# Fitting a minibinder to a Streptomyces ESAT-6-like protein

How do you cover a long, greasy stretch of helix without stranding the polar groups around it? That is the problem posed by this ESAT-6-like protein from an unclassified Streptomyces. The site mixes flexible methionines with branched and aromatic side chains, interspersed with charged and polar ones, and it includes a loop whose backbone can form hydrogen bonds.

Target sequence: MPDVTLVKAAANTAIEEMTQANKAMVDALQDMLDRIRPLQHSFQGTTAIAWNDFQNTVNTSINQMNQAFGQGAQALERMVDAQIEADLRGGQIMSH

Starting minibinder, 93 residues: HLLKAQTKIFLLNIIKLAKFVIRFGPDNEDDFRELLGIIADANEKGFDYMDDELKDLAKEIREKIEEAAASKVDDPDEALEVFDELEEEIEEA

The predicted pose of the binder on its target:
Amino acid sequence: MPDVTLVKAAANTAIEEMTQANKAMVDALQDMLDRIRPLQHSFQGTTAIAWNDFQNTVNTSINQMNQAFGQGAQALERMVDAQIEADLRGGQIMSH
Amino acid sequence: HLLKAQTKIFLLNIIKLAKFVIRFGPDNEDDFRELLGIIADANEKGFDYMDDELKDLAKEIREKIEEAAASKVDDPDEALEVFDELEEEIEEA
């Protein structure tokens, strides 16, 4: 049977790595917008409205990325709990 | 893997901004290249953290952004079609 402490430690490490990756991708999108903002006057046509709509789209995407991260972390925790429960039930059967 | 959804959202935003610059960007070639360069840099900053299944697509997206920046496409609709195809590949991955 896998050690419950080792399974939980592996899950926490995976969550930390996912947290770092999600933050890096979110930060890259935010940095991109910050670098483009001074250049927005170079866009043609009705660019102020189009740029504001795009910024809202990126901000919505960042919220979706953070939501998907939270759901993924919770799913990992549920999978680990289910594995531990299955291993304990297998051990209980064998003890008889 | 658990990062696939985040990687898809990230890459779709890279493509959407590239298409925005191609469609609405400046006629000045230096400004056009600078804008697409900023987008390519964002793709590169995120690359090591992406889901492995999508890294080959991320490389192709970067290459197409750099091609558009370097050559200043004569036909914007042709360049936009390339990014539309990449967008579909990401959604299907």

All structures and outcomes here are computed, and none rests on a binding measurement.

The binder meets the site with its first two helices and the loop between them. Each mutant is made from, and compared with, the best design so far, called the template.

## 1. K16S/I38W

With K16S/I38W, computed binding goes down. On helix 2, binder I38 lies against target M32, R35 and I36. Tryptophan trades M32 for target L39, which binder E34 stops contacting, so the large ring may disturb the local fit. Binder position 16 is marginal before and after, but its share of the loss cannot be separated out.

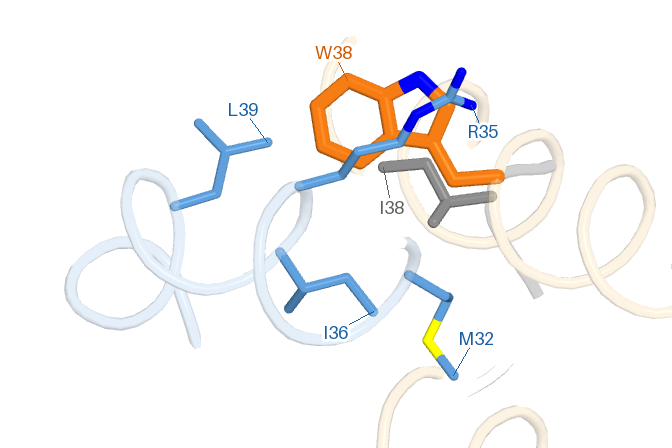
Binder I38W, with the old side chain in gray, the new one in orange, and target M32, R35, I36 and L39 in blue. Throughout, dashed lines are the polar contacts of just the one model drawn; the text counts only contacts that most of the models share.

## 2. Q6N

Q6N leaves the modelled interaction about the same. The shorter amide on helix 1 stays against target M65 and adds hydrogen bonds to that residue's backbone and to target N22. Polar groups must shed water to pair up, which may cancel the benefit. The template keeps Q6.

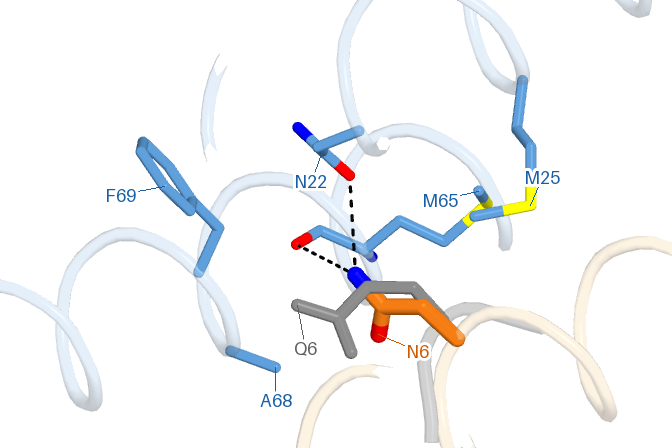
Binder Q6N among target N22, M25, M65, A68 and F69.

## 3. G25T

G25T is neutral in the prediction. The binder's loop glycine makes a backbone hydrogen bond to target Q44, whereas threonine finds no lasting partner. Binder F24 gains contact with target T47, perhaps compensating. Glycine stays.

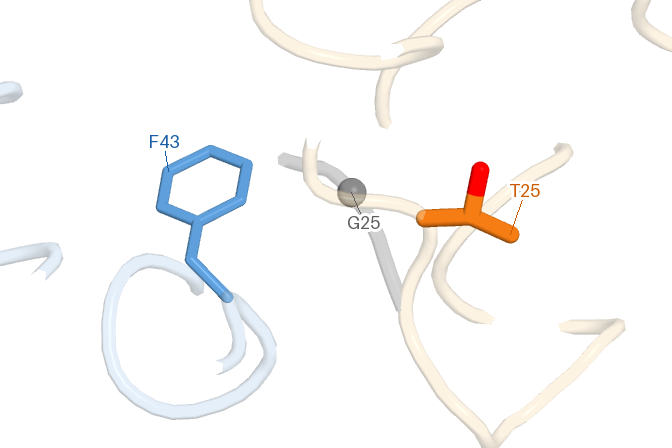
Binder G25T near target F43.

## 4. A42M/Y49L

The A42M/Y49L mutant underperforms in silico. On helix 2, methionine keeps the alanine's contact with target M32 and adds A28. Binder Y49, however, spans target Q20, A21 and A24, while leucine reaches only A21. Lost aromatic coverage is a plausible cause, though neither replacement is tested alone.

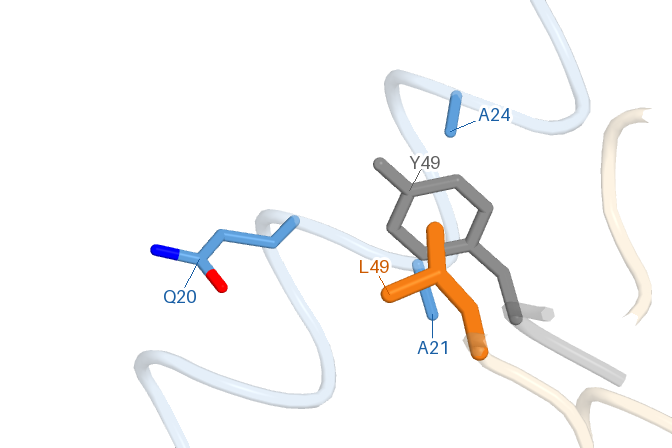
Binder Y49L opposite target Q20, A21 and A24.

## 5. F10I/D27S

F10I/D27S brings a predicted loss. Binder F10 on helix 1 covers target M25, A28 and L29, and isoleucine gives up A28. In the binder loop, serine loses the hydrogen bond that D27 makes to target Q44. Either could matter, and new contacts elsewhere, such as binder T7 with target M25, do not make up the difference.

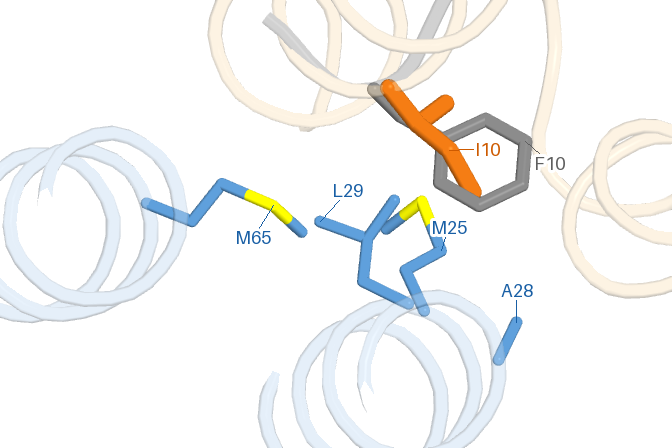
Binder F10I with target M25, A28, L29 and M65.

## 6. Q6V/M50W

The modelled interaction gets weaker with Q6V/M50W. Valine extends the glutamine's contact with target M65 to A68 and F69, and tryptophan, just past helix 2, settles against target M25, which binder M50 only grazes. Binder F20 loses target W51, but the contacts do not clearly explain the result. The starting design is still the template.

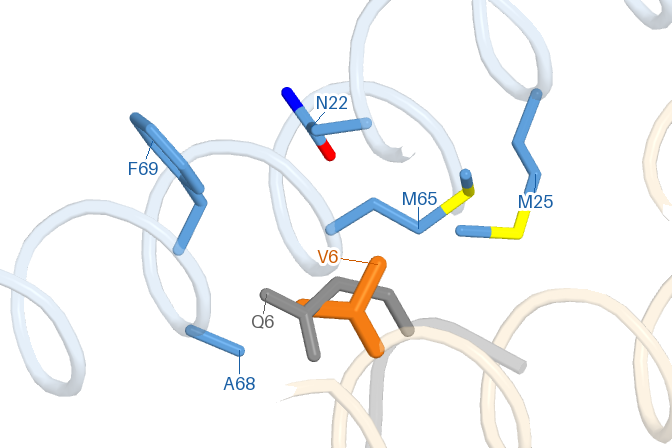
Binder Q6V facing target M65, A68 and F69.

## 7. L17I

L17I comes out ahead in the prediction and becomes the template. This helix 1 position keeps target M32 and F54 while exchanging I36 for V58. The two side chains are the same size, but isoleucine branches closer to the backbone, so shape probably makes the difference. Contacts also shift farther along the helix, where binder Q6 leaves target M65 and hydrogen-bonds to the backbone of target M18.

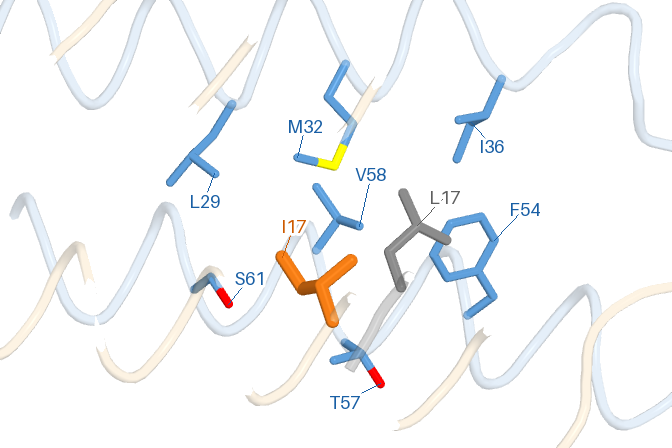
Binder L17I surrounded by target M32, I36, F54 and V58.

## 8. L3R/L35R

L3R/L35R comes out behind in the prediction and is dropped. Binder L35 on helix 2 sits among target I36, L39, F43 and F54. Arginine retains only L39, adding a hydrogen bond to its backbone, and a charge is probably costly in such oily surroundings. On helix 1, binder R3 largely loses the leucine's contact with target E17, which may contribute.

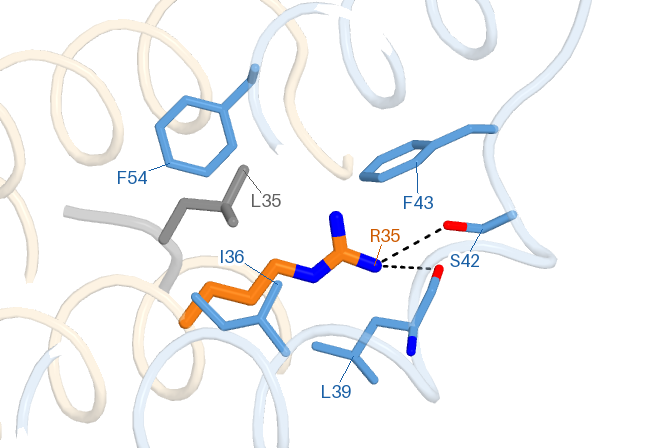
Binder L35R beside target I36, L39, F43 and F54.

## 9. F20Y/L35A

Computed binding goes up with F20Y/L35A, and both replacements join the template. Tyrosine on helix 1 keeps the ring against target D53 and F54 and adds a hydrogen bond to the backbone of target A50. Alanine surrenders most of the leucine's hydrophobic contacts, only brushing target I36 and L39. The new bond may drive the gain, or the smaller side chain may let helix 2 settle differently, as binder A42 now meets target M32.

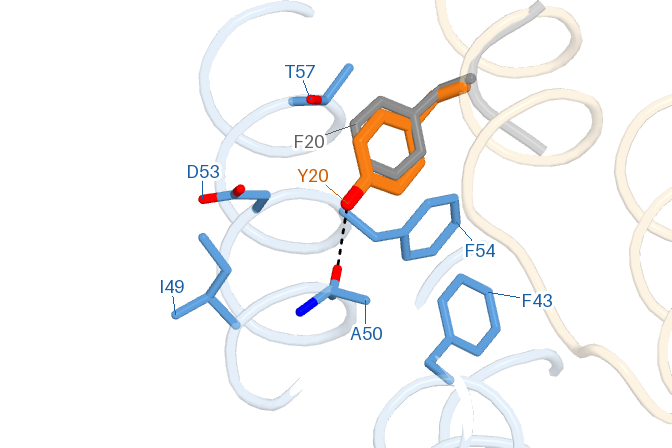
Binder F20Y with target F43, A50, D53 and F54.

## 10. K45A

K45A makes no clear difference to computed binding. Binder K45 on helix 2 rests against target A28, while alanine is almost out of reach of target A24 and A28. The lysine's contact therefore seems dispensable, although the template retains it.

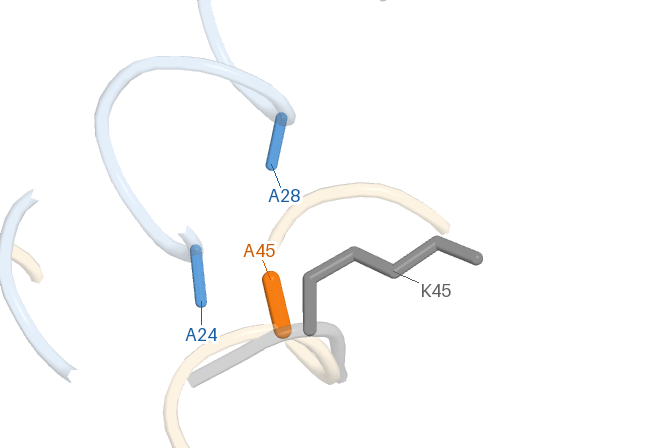
Binder K45A across from target A24 and A28.

## 11. G46L

G46L ties with the template in silico and is not kept. Glycine on helix 2 scarcely reaches target M25, whereas leucine engages both A24 and M25. Binder A42, one turn away, loses target A28 and M32, so the added bulk may simply trade one contact patch for another.

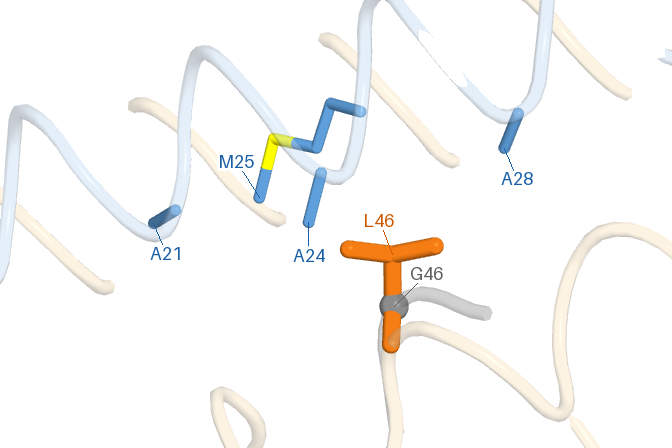
Binder G46L next to target A21, A24, M25 and A28.

## 12. L2P/F24H

L2P/F24H yields a predicted gain, and the pair is carried forward. Proline touches target M18 and G72 just as leucine does, and histidine, like phenylalanine, only skims the area around target F43 and A50. These contacts explain little. Proline is often tolerated at the start of a helix, and a subtle repositioning is possible: binder N13 gains a hydrogen bond to the backbone of target S61, and binder L3 meets target E17.

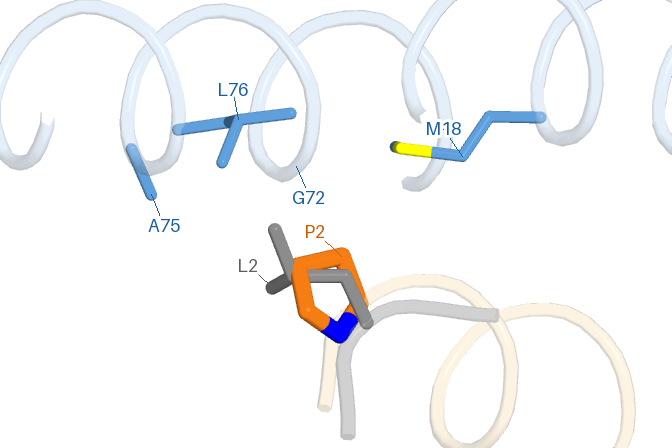
Binder L2P near target M18, G72, A75 and L76.

## 13. H24N/P26G

H24N/P26G weakens the modelled interaction and is set aside. Both new residues form backbone-to-backbone hydrogen bonds, binder N24 with target Q44 and binder G26 with target S42. Binder H24 has little contact to lose, but the P26 ring lies against target S42 and F43. Removing it and making the loop more flexible may cost more than the bonds return.

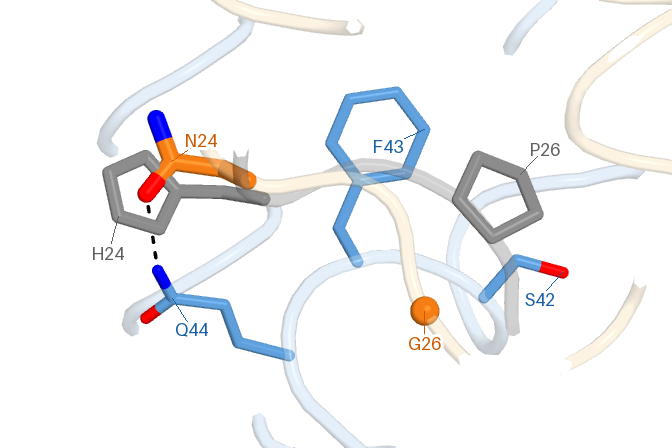
Binder H24N and P26G alongside target S42, F43 and Q44.

## 14. I17L/Y20V

For I17L/Y20V, the result is a predicted loss, so the template stands. Leucine keeps the isoleucine's contacts with target M32, F54 and V58 and adds T57. Valine holds only target F54, losing the tyrosine's contacts with F43 and D53 and its bond to the A50 backbone. The missing ring is the obvious suspect, but mutant 7 suggests that returning to leucine could also hurt.

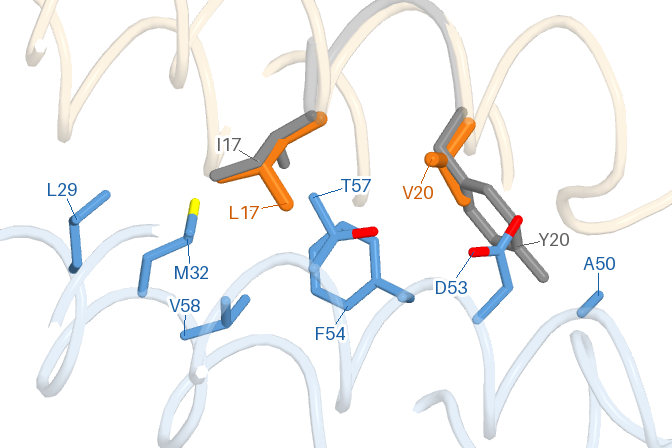
Binder I17L and Y20V with target M32, A50, D53, F54 and V58.

## 15. Q6L/H24Y

Computed binding holds steady with Q6L/H24Y, and neither replacement is adopted. Leucine exchanges the glutamine's contact and hydrogen bond with target M18 for a broad patch of target A21, N22, M65, A68 and F69. Tyrosine remains as peripheral as histidine. As in mutant 6, more hydrophobic contact at binder position 6 comes without an overall predicted benefit.

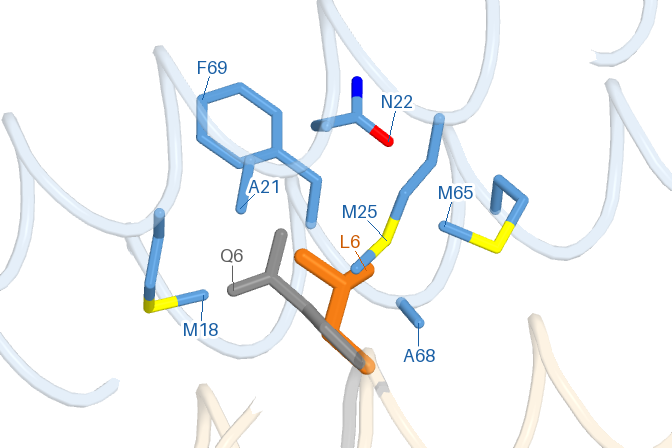
Binder Q6L amid target M18, A21, N22, M65, A68 and F69.

## 16. G25S/P26S

G25S/P26S underperforms the template in silico and is discarded. Binder S25 loses the glycine's backbone hydrogen bond to target Q44. Binder S26 bonds to the backbone of target S42 but lacks the proline's contact with F43, and distant binder Q6 lets go of target M18. Since G25T is tolerated on an earlier template and both mutants lacking P26 fall behind, the proline seems the likelier cause.

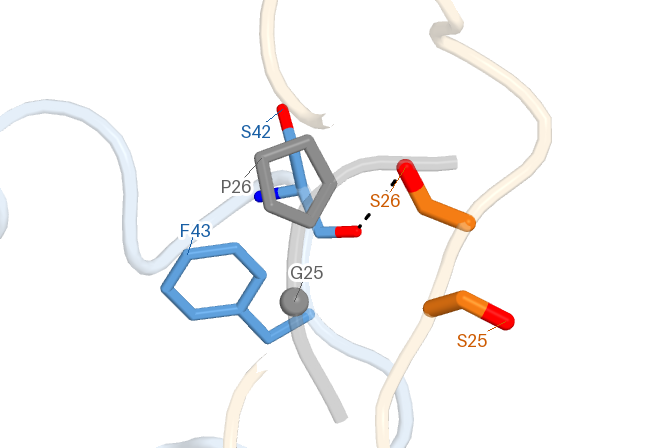
Binder P26S and G25S by target S42 and F43, with the old binder overlaid on the new pose.

## 17. F10Q/I38Y

F10Q/I38Y comes out level in the prediction, leaving the template unchanged. Glutamine keeps the phenylalanine's contacts with target M25 and M65, loses L29 and hydrogen-bonds to the A21 backbone. Tyrosine keeps the isoleucine's contacts with target R35 and I36 but loses M32. The new bond and added contacts elsewhere, including binder I14 with target M25, may balance these losses.

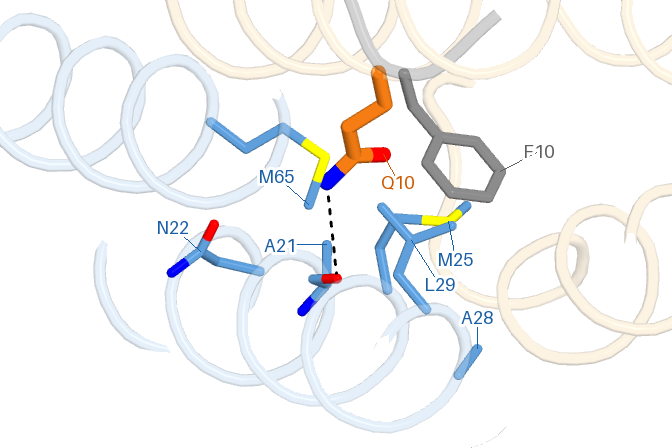
Binder F10Q facing target A21, M25, L29 and M65.

## 18. I14N/A42L

With I14N/A42L, the modelled interaction is essentially unchanged, and the pair is not retained. Binder position 14 on helix 1 makes only glancing contact with target L29 either way. Binder L42 adds target L29 to the alanine's A28 and M32, while binder Y49 loses target A24. There seems to be room for leucine, with no evident reward.

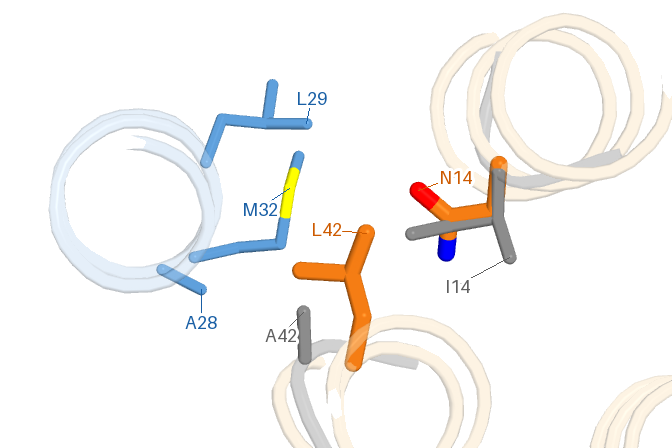
Binder A42L and I14N near target A28, L29 and M32.

## The final design and what the target wants

The best design is mutant 12, which carries L2P/L17I/F20Y/F24H/L35A. It far outperforms the starting design in silico, and its interface is predicted with confidence.

Final sequence: HPLKAQTKIFLLNIIKIAKYVIRHGPDNEDDFREALGIIADANEKGFDYMDDELKDLAKEIREKIEEAAASKVDDPDEALEVFDELEEEIEEA

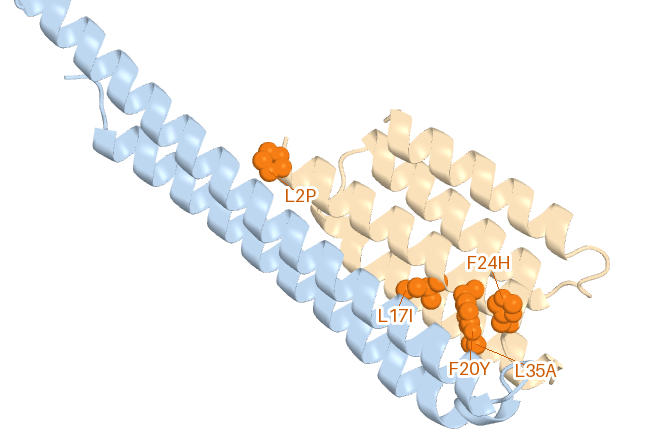
The whole final complex, with the target in pale blue, the binder in pale orange and side chains that differ from the start as orange spheres.

The predictions favor a well-fitted hydrophobic core with hydrogen bonds to the target backbone. On helix 1, they prefer isoleucine to leucine at binder position 17, against target M32, F54 and V58, the only gain traced to a single replacement. They also favor designs with Y20, whose ring covers target F43, D53 and F54 while it bonds to A50. Binder F10 covers target M25, L29 and M65, though glutamine is tolerated in one pairing, and binder Q6 and N13 bond to the backbones of target M18 and S61.

In the loop, the favored designs keep binder P26 against target S42 and F43. On helix 2, they have a small A35, introduced together with Y20, and aliphatic I38 and I39 over target M32 and I36. Acidic binder D41 forms a salt bridge with target R35, though it is never varied, and aromatic binder Y49 covers target Q20, A21, A24 and M25.

Mostly on the evidence of paired replacements, the predictions argue against arginine at binder position 35, tryptophan at 38, removing the loop proline, or trading the rings at 20 and 49 for smaller aliphatic groups. Extra bulk or hydrogen bonds at binder positions 6, 42 and 46 bring no predicted gain in the mutants tried, so weigh each new contact against whatever it displaces.